# Binder mutations at the interface with MO25-like protein At5g47540

The target is MO25-like protein At5g47540.

Target sequence: IRLLVWFQFFTEYNSKLLESSNYITRRQAVKLLADMLLDRSNSAVMTRYVSSRDNLRILMNLLRESSKSIQIEAFHVFKLFAANHNKPPDIVSILIANRSKLLRLFADFKTDKEDEQFEADKAQVIKEIAALEPKDIK

Starting minibinder sequence: MSYSEYRSFLKKELMEFFRDPESGPASMKALMELLEKDLAELAKNYPDDDDDGDYDDDDDYDRYRRRYYDSDFSDFLDRFFRRRRRR

All structures and all effects on binding described here are computed predictions, not measurements.

## Helix 1 and the C-terminal helices

Candidate 1 carries Leu14Met in helix 1 of the binder. Predicted affinity for the target improves over the starting design. Leucine rests against target Phe9, Leu32 and Met36, and methionine keeps all three while also reaching target Tyr13. Its longer, more flexible side chain probably fills this hydrophobic patch more completely. This candidate becomes the baseline, the design on which further mutations are made and judged.

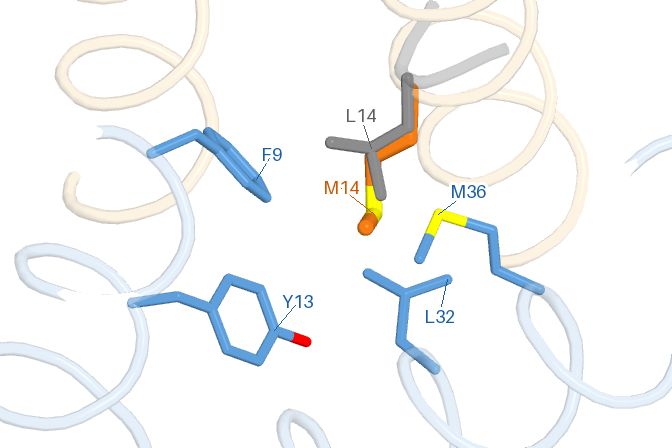
Leu14Met with target Phe9, Tyr13, Leu32 and Met36, showing the old side chain in gray, the new one in orange and target residues in blue. These views use one predicted model apiece and draw its polar contacts as dashes; the text follows the consensus of the predictions, so the two can differ.

Candidate 2 combines Arg65Met, Tyr69Phe, Phe76Ile and Leu77Val, and is predicted to roughly match the baseline. In helix 3, position 65 loses its salt bridge to target Asp115, and position 69 leaves target Gln117. In helix 4, position 76 moves from target Ser43 and Met46 to Leu38, Lys79 and Leu80, while position 77 stays peripheral. The binder shifts on the target, so new packing may offset the losses. The mutations are not kept.

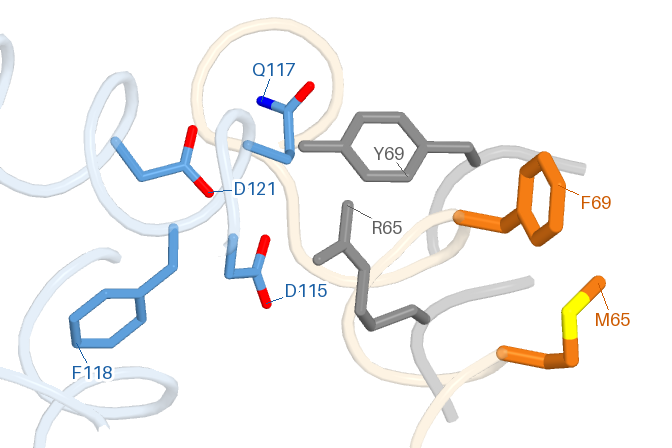
Tyr69Phe and Arg65Met with target Asp115, Gln117, Phe118 and Asp121.

For candidate 3, Tyr3Met, computed affinity shows no real departure from the baseline. This helix 1 tyrosine both touches and hydrogen-bonds to target Gln28, whereas methionine only touches it. The hydrogen bond therefore seems to contribute little, and the baseline stands.

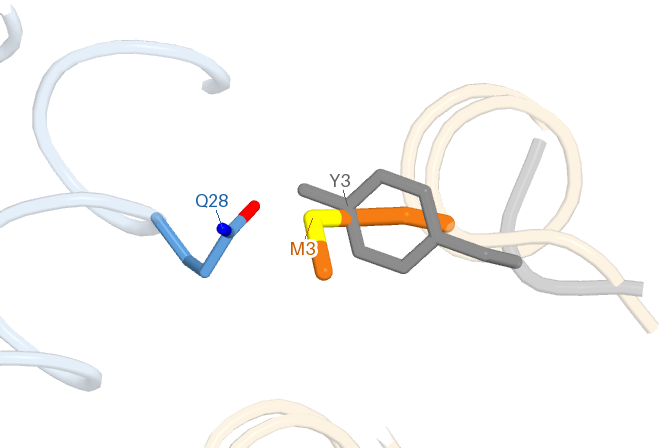
Tyr3Met with target Gln28.

Phe73Leu, candidate 4, is neutral for predicted binding. The helix 4 phenylalanine lies against target Leu38 and Arg40, while the smaller leucine only grazes Leu38. The ring's extra contact appears dispensable in this setting, and the mutation is not adopted.

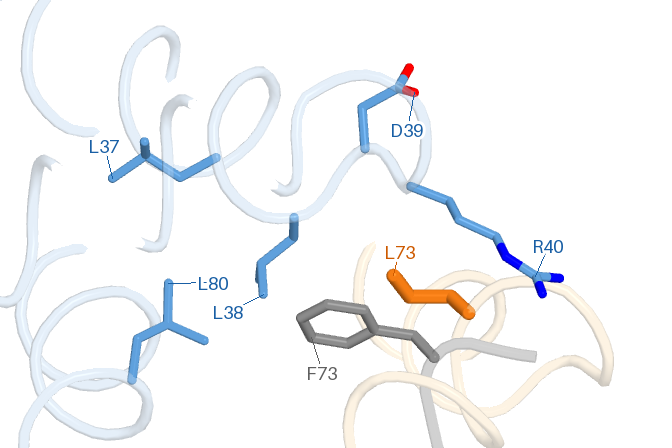
Phe73Leu with target Leu37, Leu38, Asp39, Arg40 and Leu80.

Candidate 5 pairs Tyr3Met with Lys11Phe and is modelled as affinity-enhancing. In helix 1, Lys11 contacts target Leu32 and Asp35 and forms a salt bridge with Asp39. Phenylalanine gives up the charge pair and lies across target Asp35, Met36 and Asp39, while binder Met3 makes only glancing contact.

Because Tyr3Met alone is neutral on the same baseline, Lys11Phe is the likely source of the gain. An exposed salt bridge competes with water, and covering target Met36 with a ring may be worth more. Both mutations enter the baseline.

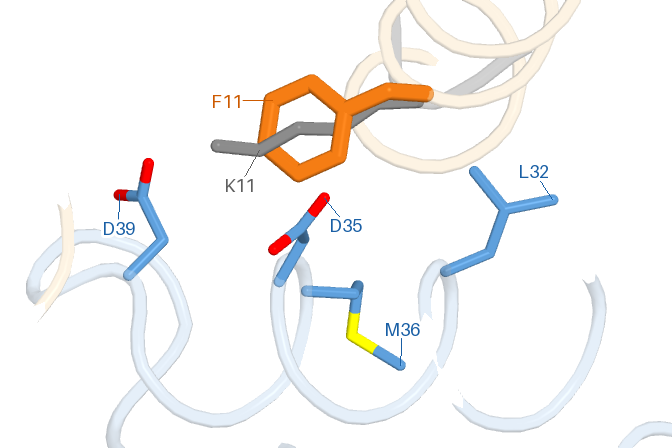
Lys11Phe with target Leu32, Asp35, Met36 and Asp39.

## The central loop and the start of helix 4

Candidate 6 introduces Glu33Ala, Asp49Leu, Tyr55Phe and Asp58Glu. Predicted affinity improves. In the binder's central loop, position 49 trades a salt bridge with target Arg27 for packing against Ile24 and Arg27. Position 55 loses most of its contact with target Arg27 and Lys31, and positions 33 and 58 have no stable contact before or after.

Nearby, binder Asp50 and Asp54 gain backbone hydrogen bonds to target Arg27 and Ser69, respectively, and binder Asp51 meets target Tyr23. Leucine may help seat this acidic loop, although no mutation is tested separately. All four are carried forward.

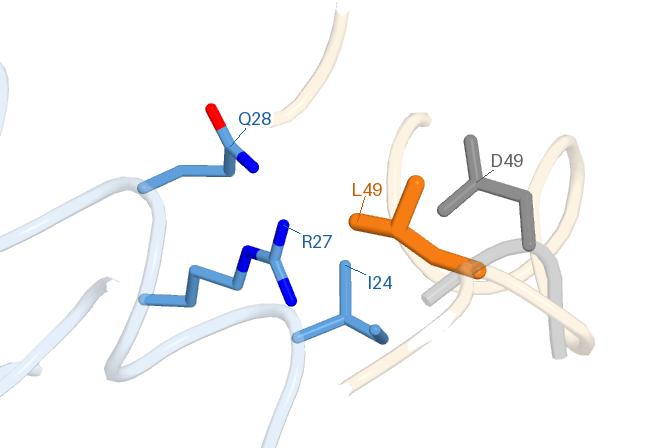
Asp49Leu with target Ile24, Arg27 and Gln28.

Candidate 7, Ser71Gly with Phe73Leu, is predicted to underperform the baseline. Loop position 71 makes no lasting target contact with either residue, and position 73 leaves target Leu38 for a faint contact with Lys79. Binder Met14 also loses target Leu32, and binder Asp54 loses its bond to target Ser69. Glycine may loosen the approach to helix 4, but this pair alone cannot establish that. Neither mutation is kept.

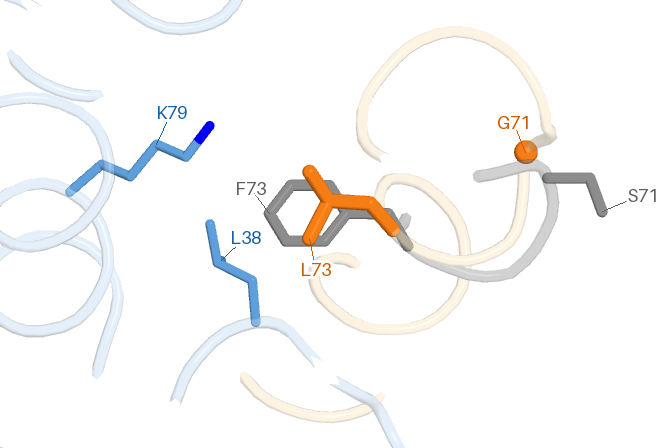
Phe73Leu and Ser71Gly with target Leu38 and Lys79.

For candidate 8, Phe73Leu alone, computed affinity stays level with the baseline, which is retained. Leucine sits against target Leu38 as phenylalanine does. This points to Ser71Gly, alone or in combination, as the liability in candidate 7, and suggests that a residue can matter through backbone flexibility without touching the target.

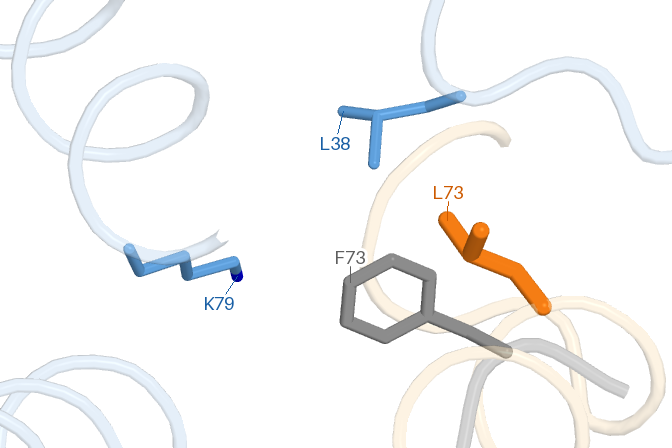
Phe73Leu with target Leu38 and Lys79.

## Helix 2 and other contact sites

The set Met32Ala, Leu42Phe, Tyr46Trp and Phe73Tyr, candidate 9, is strongly unfavorable for predicted binding. In helix 2, Met32 spans target Phe9, Glu12, Tyr13, Lys16 and Leu17, whereas alanine reaches only Glu12. The larger residues at positions 42 and 46 lose contact with target Gln28 and Ile24, respectively, and Tyr73 stays on target Leu38. Removal of the methionine's broad packing is a plausible cause, though it is not isolated. The set is discarded.

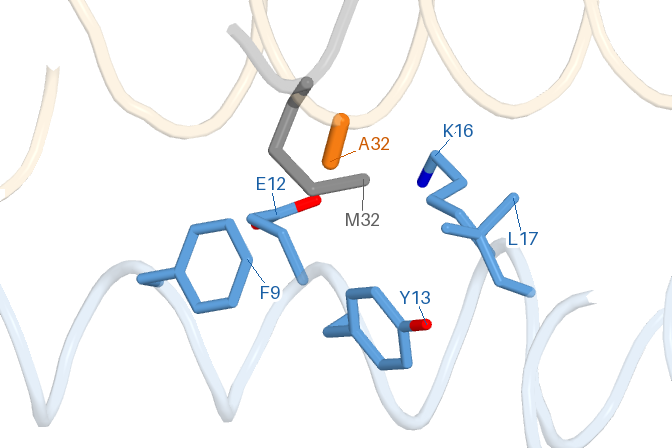
Met32Ala with target Phe9, Glu12, Tyr13, Lys16 and Leu17.

Candidate 10, comprising Gly24Leu, Phe55Tyr, Tyr69Phe and Phe73Asp, is modelled as sharply affinity-reducing. Without its hydroxyl, position 69 loses the hydrogen bond to target Asp115 and moves from Gln117 to Asp121. Aspartate at position 73, a poor partner for a hydrocarbon side chain, leaves target Leu38. Loop positions 24 and 55 lose their faint contacts, and the binder changes its placement. The cause cannot be narrowed to one mutation, and none is kept.

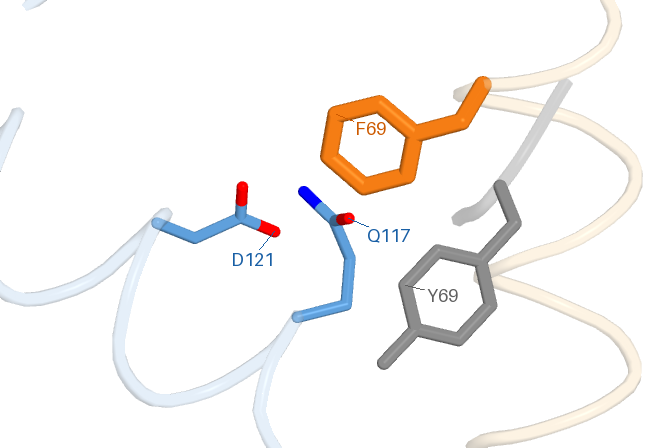
Tyr69Phe with target Gln117 and Asp121, with the old binder superimposed on the new pose.

Candidate 11 carries Leu39Thr. Predicted affinity worsens greatly. In helix 2, Leu39 nestles among target Leu17, Ala29 and Leu32, while threonine reaches none of them and contacts Thr25 instead. A short, polar, branched side chain probably leaves this nonpolar site unfilled, and threonine is also less suited to a helix. The baseline keeps its leucine.

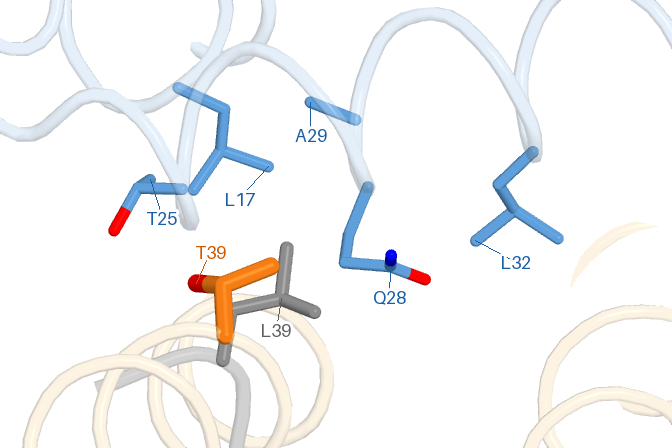
Leu39Thr with target Leu17, Thr25, Gln28, Ala29 and Leu32.

## Sites along helices 1 and 4

Candidate 12 joins Met15Ser to Ser74Arg and is predicted to match the baseline. In helix 1, Met15 lies against target Asp39 and Asn42, whereas serine only brushes Met36 and Asn42. In helix 4, Arg74 just reaches target Gln117, where serine has no stable partner. The two effects are either small or offsetting, and the baseline is unchanged.

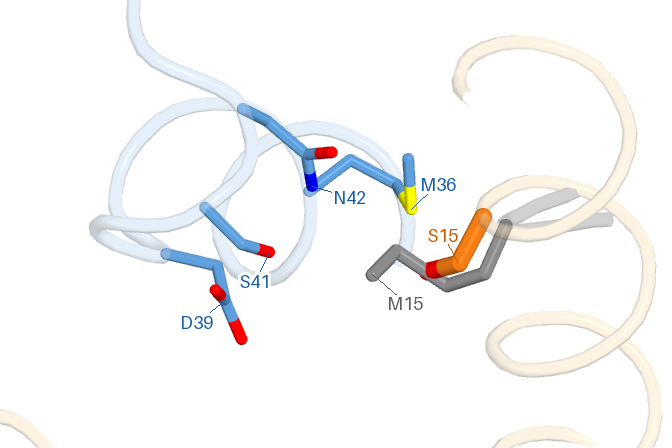
Met15Ser with target Met36, Asp39, Ser41 and Asn42.

For candidate 13, Ser74Arg alone, computed affinity does not depart appreciably from the baseline. Arginine now rests on target Gln117 and forms a salt bridge with Asp121, contacts that serine lacks. The cost of desolvating and ordering the long side chain may cancel their benefit. The result also suggests that Met15Ser costs little in candidate 12. Ser74 is retained.

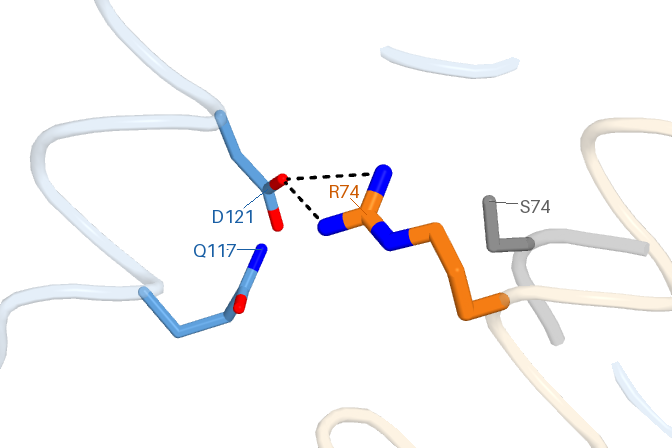
Ser74Arg with target Gln117 and Asp121.

Arg79Glu with Arg84Gly, candidate 14, is neutral for predicted binding. Position 79 in helix 4 has no persistent target contact with either charge, and glycine in the tail removes only a light touch on target His85. Both side chains appear peripheral, and the pair is not adopted.

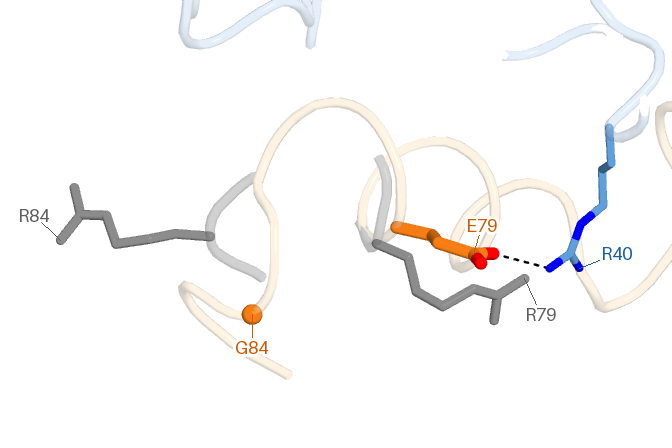
Arg79Glu and Arg84Gly with target Arg40.

## Helices 2 and 3 and their surroundings

Candidate 15, Leu35Gln, is modelled as severely affinity-reducing. In helix 2, Leu35 sits against target Phe9, Tyr13 and Leu17. The glutamine variant cannot be placed reliably on the target, so its contacts are unknown. A likely explanation is that a polar amide sheds water at this hydrophobic site without finding replacement hydrogen bonds. Leucine stays.

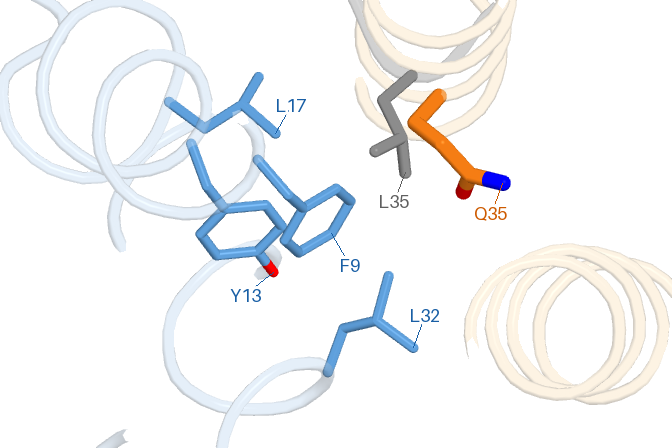
Leu35Gln with target Phe9, Tyr13, Leu17 and Leu32.

Candidate 16 introduces Ser23Gly, Asp51Asn, Tyr64Ile and Phe76Tyr. Predicted affinity falls steeply. In helix 3, isoleucine at position 64 still touches target His76 but cannot hydrogen-bond to it as tyrosine does, and it exchanges target Ile72 for Glu73. Position 76 keeps target Arg40 but loses Met46, position 51 leaves target Tyr23, and position 23 remains marginal. Several of these losses could contribute, and the set is dropped.

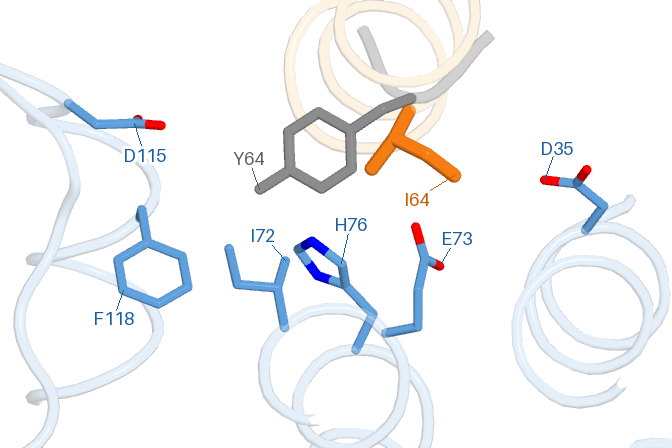
Tyr64Ile with target Asp35, Ile72, Glu73, His76, Asp115 and Phe118.

Candidate 17, Arg67Ala, is predicted to underperform the baseline. This helix 3 arginine lies along target Leu38 and forms salt bridges with both Asp35 and Asp39, while alanine scarcely reaches Leu38. Contacts in the binder's central loop also rearrange. Unlike the arginine tried at position 74, Arg67 engages two neighboring carboxylates, which may explain its greater value. It remains in the baseline.

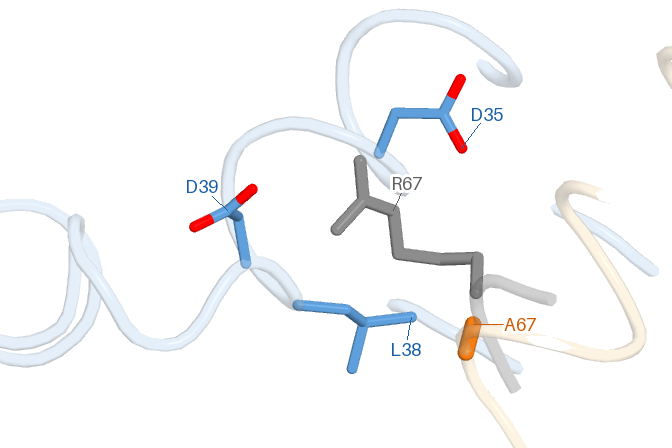
Arg67Ala with target Asp35, Leu38 and Asp39.

Ala43Glu with Phe80Tyr, candidate 18, is highly unfavorable for predicted binding. Glutamate in helix 2 keeps the contact with target Ile24 and adds a salt bridge to Arg27 and a hydrogen bond to Gln28. Position 80 touches target Met46 with either ring. These local contacts do not explain the decline.

Elsewhere, binder Leu39, Leu49 and Asp54 lose target Leu32, Arg27 and Ser69, respectively. Glutamate may disturb the neighboring packing, though a penalty from the new hydroxyl at position 80 cannot be excluded. Neither mutation is kept.

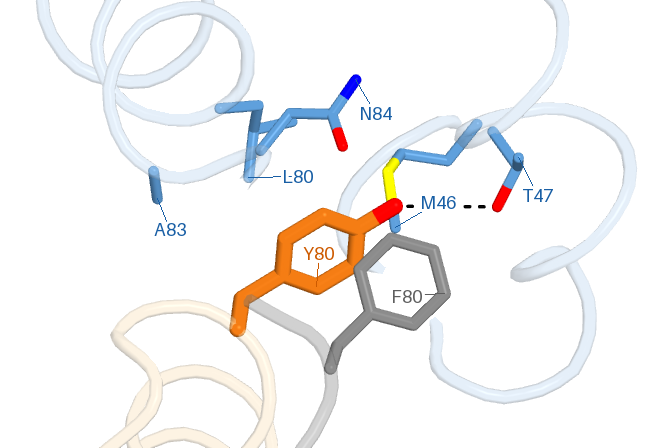
Phe80Tyr with target Met46, Thr47, Leu80, Ala83 and Asn84, with the old binder superimposed on the new pose.

Candidate 19, comprising Met15Asn, Gly53Tyr, Asp56Tyr and Tyr68Asn, is modelled as affinity-reducing. In the central loop, Asp56 forms salt bridges with target Arg27 and Lys31 and a hydrogen bond with Gln28, all of which tyrosine exchanges for contact with Lys113. Position 68 leaves target His76 and only skims Arg40, position 53 loses its light contacts, and Asn15 replaces packing with a hydrogen bond to target Asn42. Lost charge pairing is a reasonable but unisolated cause, and the baseline stands.

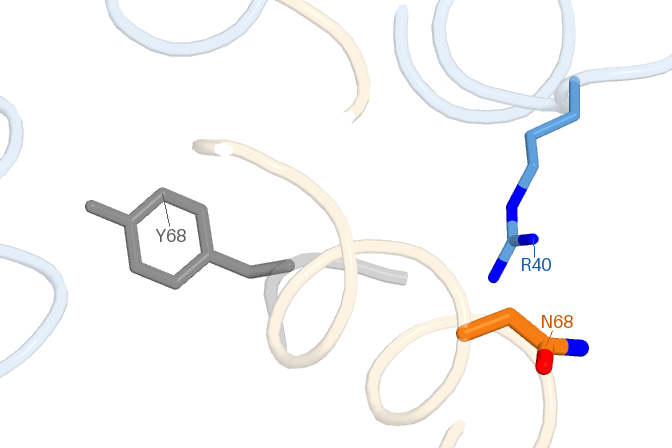
Tyr68Asn with target Arg40, with the old binder superimposed on the new pose.

## The whole interface

The best design overall is candidate 6, which carries Tyr3Met, Lys11Phe, Leu14Met, Glu33Ala, Asp49Leu, Tyr55Phe and Asp58Glu. It is predicted to bind far better than the starting design, and its interface is modelled with confidence.

Final minibinder sequence: MSMSEYRSFLFKEMMEFFRDPESGPASMKALMALLEKDLAELAKNYPDLDDDGDFDDEDDYDRYRRRYYDSDFSDFLDRFFRRRRRR

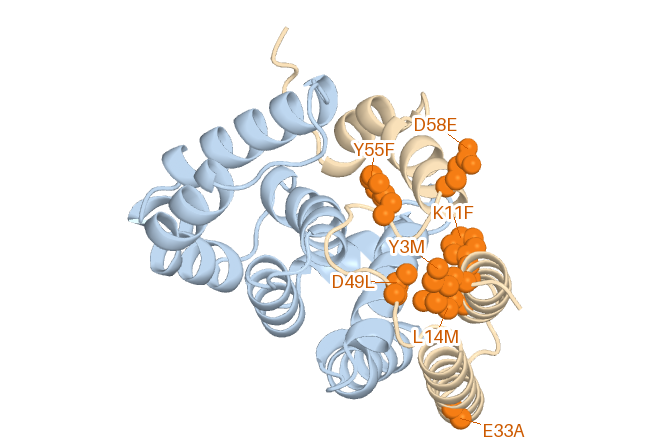
The final complex, with the target in pale blue, the binder in pale orange and the side chains that differ from the start as orange spheres.

The predictions favor a binder that covers the target's hydrophobic surface around Phe9, Tyr13, Leu17, Leu32 and Met36 with sizeable nonpolar side chains. The clearest evidence is for methionine at binder position 14 and leucine at 35 and 39, followed by phenylalanine at 11. Binder Met32 and Phe18 also make broad contact there, although the former is changed only in a group and the latter is never varied.

Around this surface, the predictions favor arginine at binder position 67, facing target Asp35 and Asp39. Grouped mutations give more tentative support to binder Leu49 beside target Ile24, binder Asp56 between target Arg27 and Lys31, and binder Tyr64 hydrogen-bonded to target His76. Binder position 73 accepts phenylalanine or leucine, and positions 3, 15, 74, 79 and 84 appear relatively permissive.

The changes most clearly disfavored are polar residues at binder positions 35 and 39 and removal of the arginine at 67. Alanine at 32, glutamate at 43 and glycine at 71 also warrant caution. An added salt bridge does not by itself ensure better predicted binding to this target, whereas every improvement seen here comes with new nonpolar contact.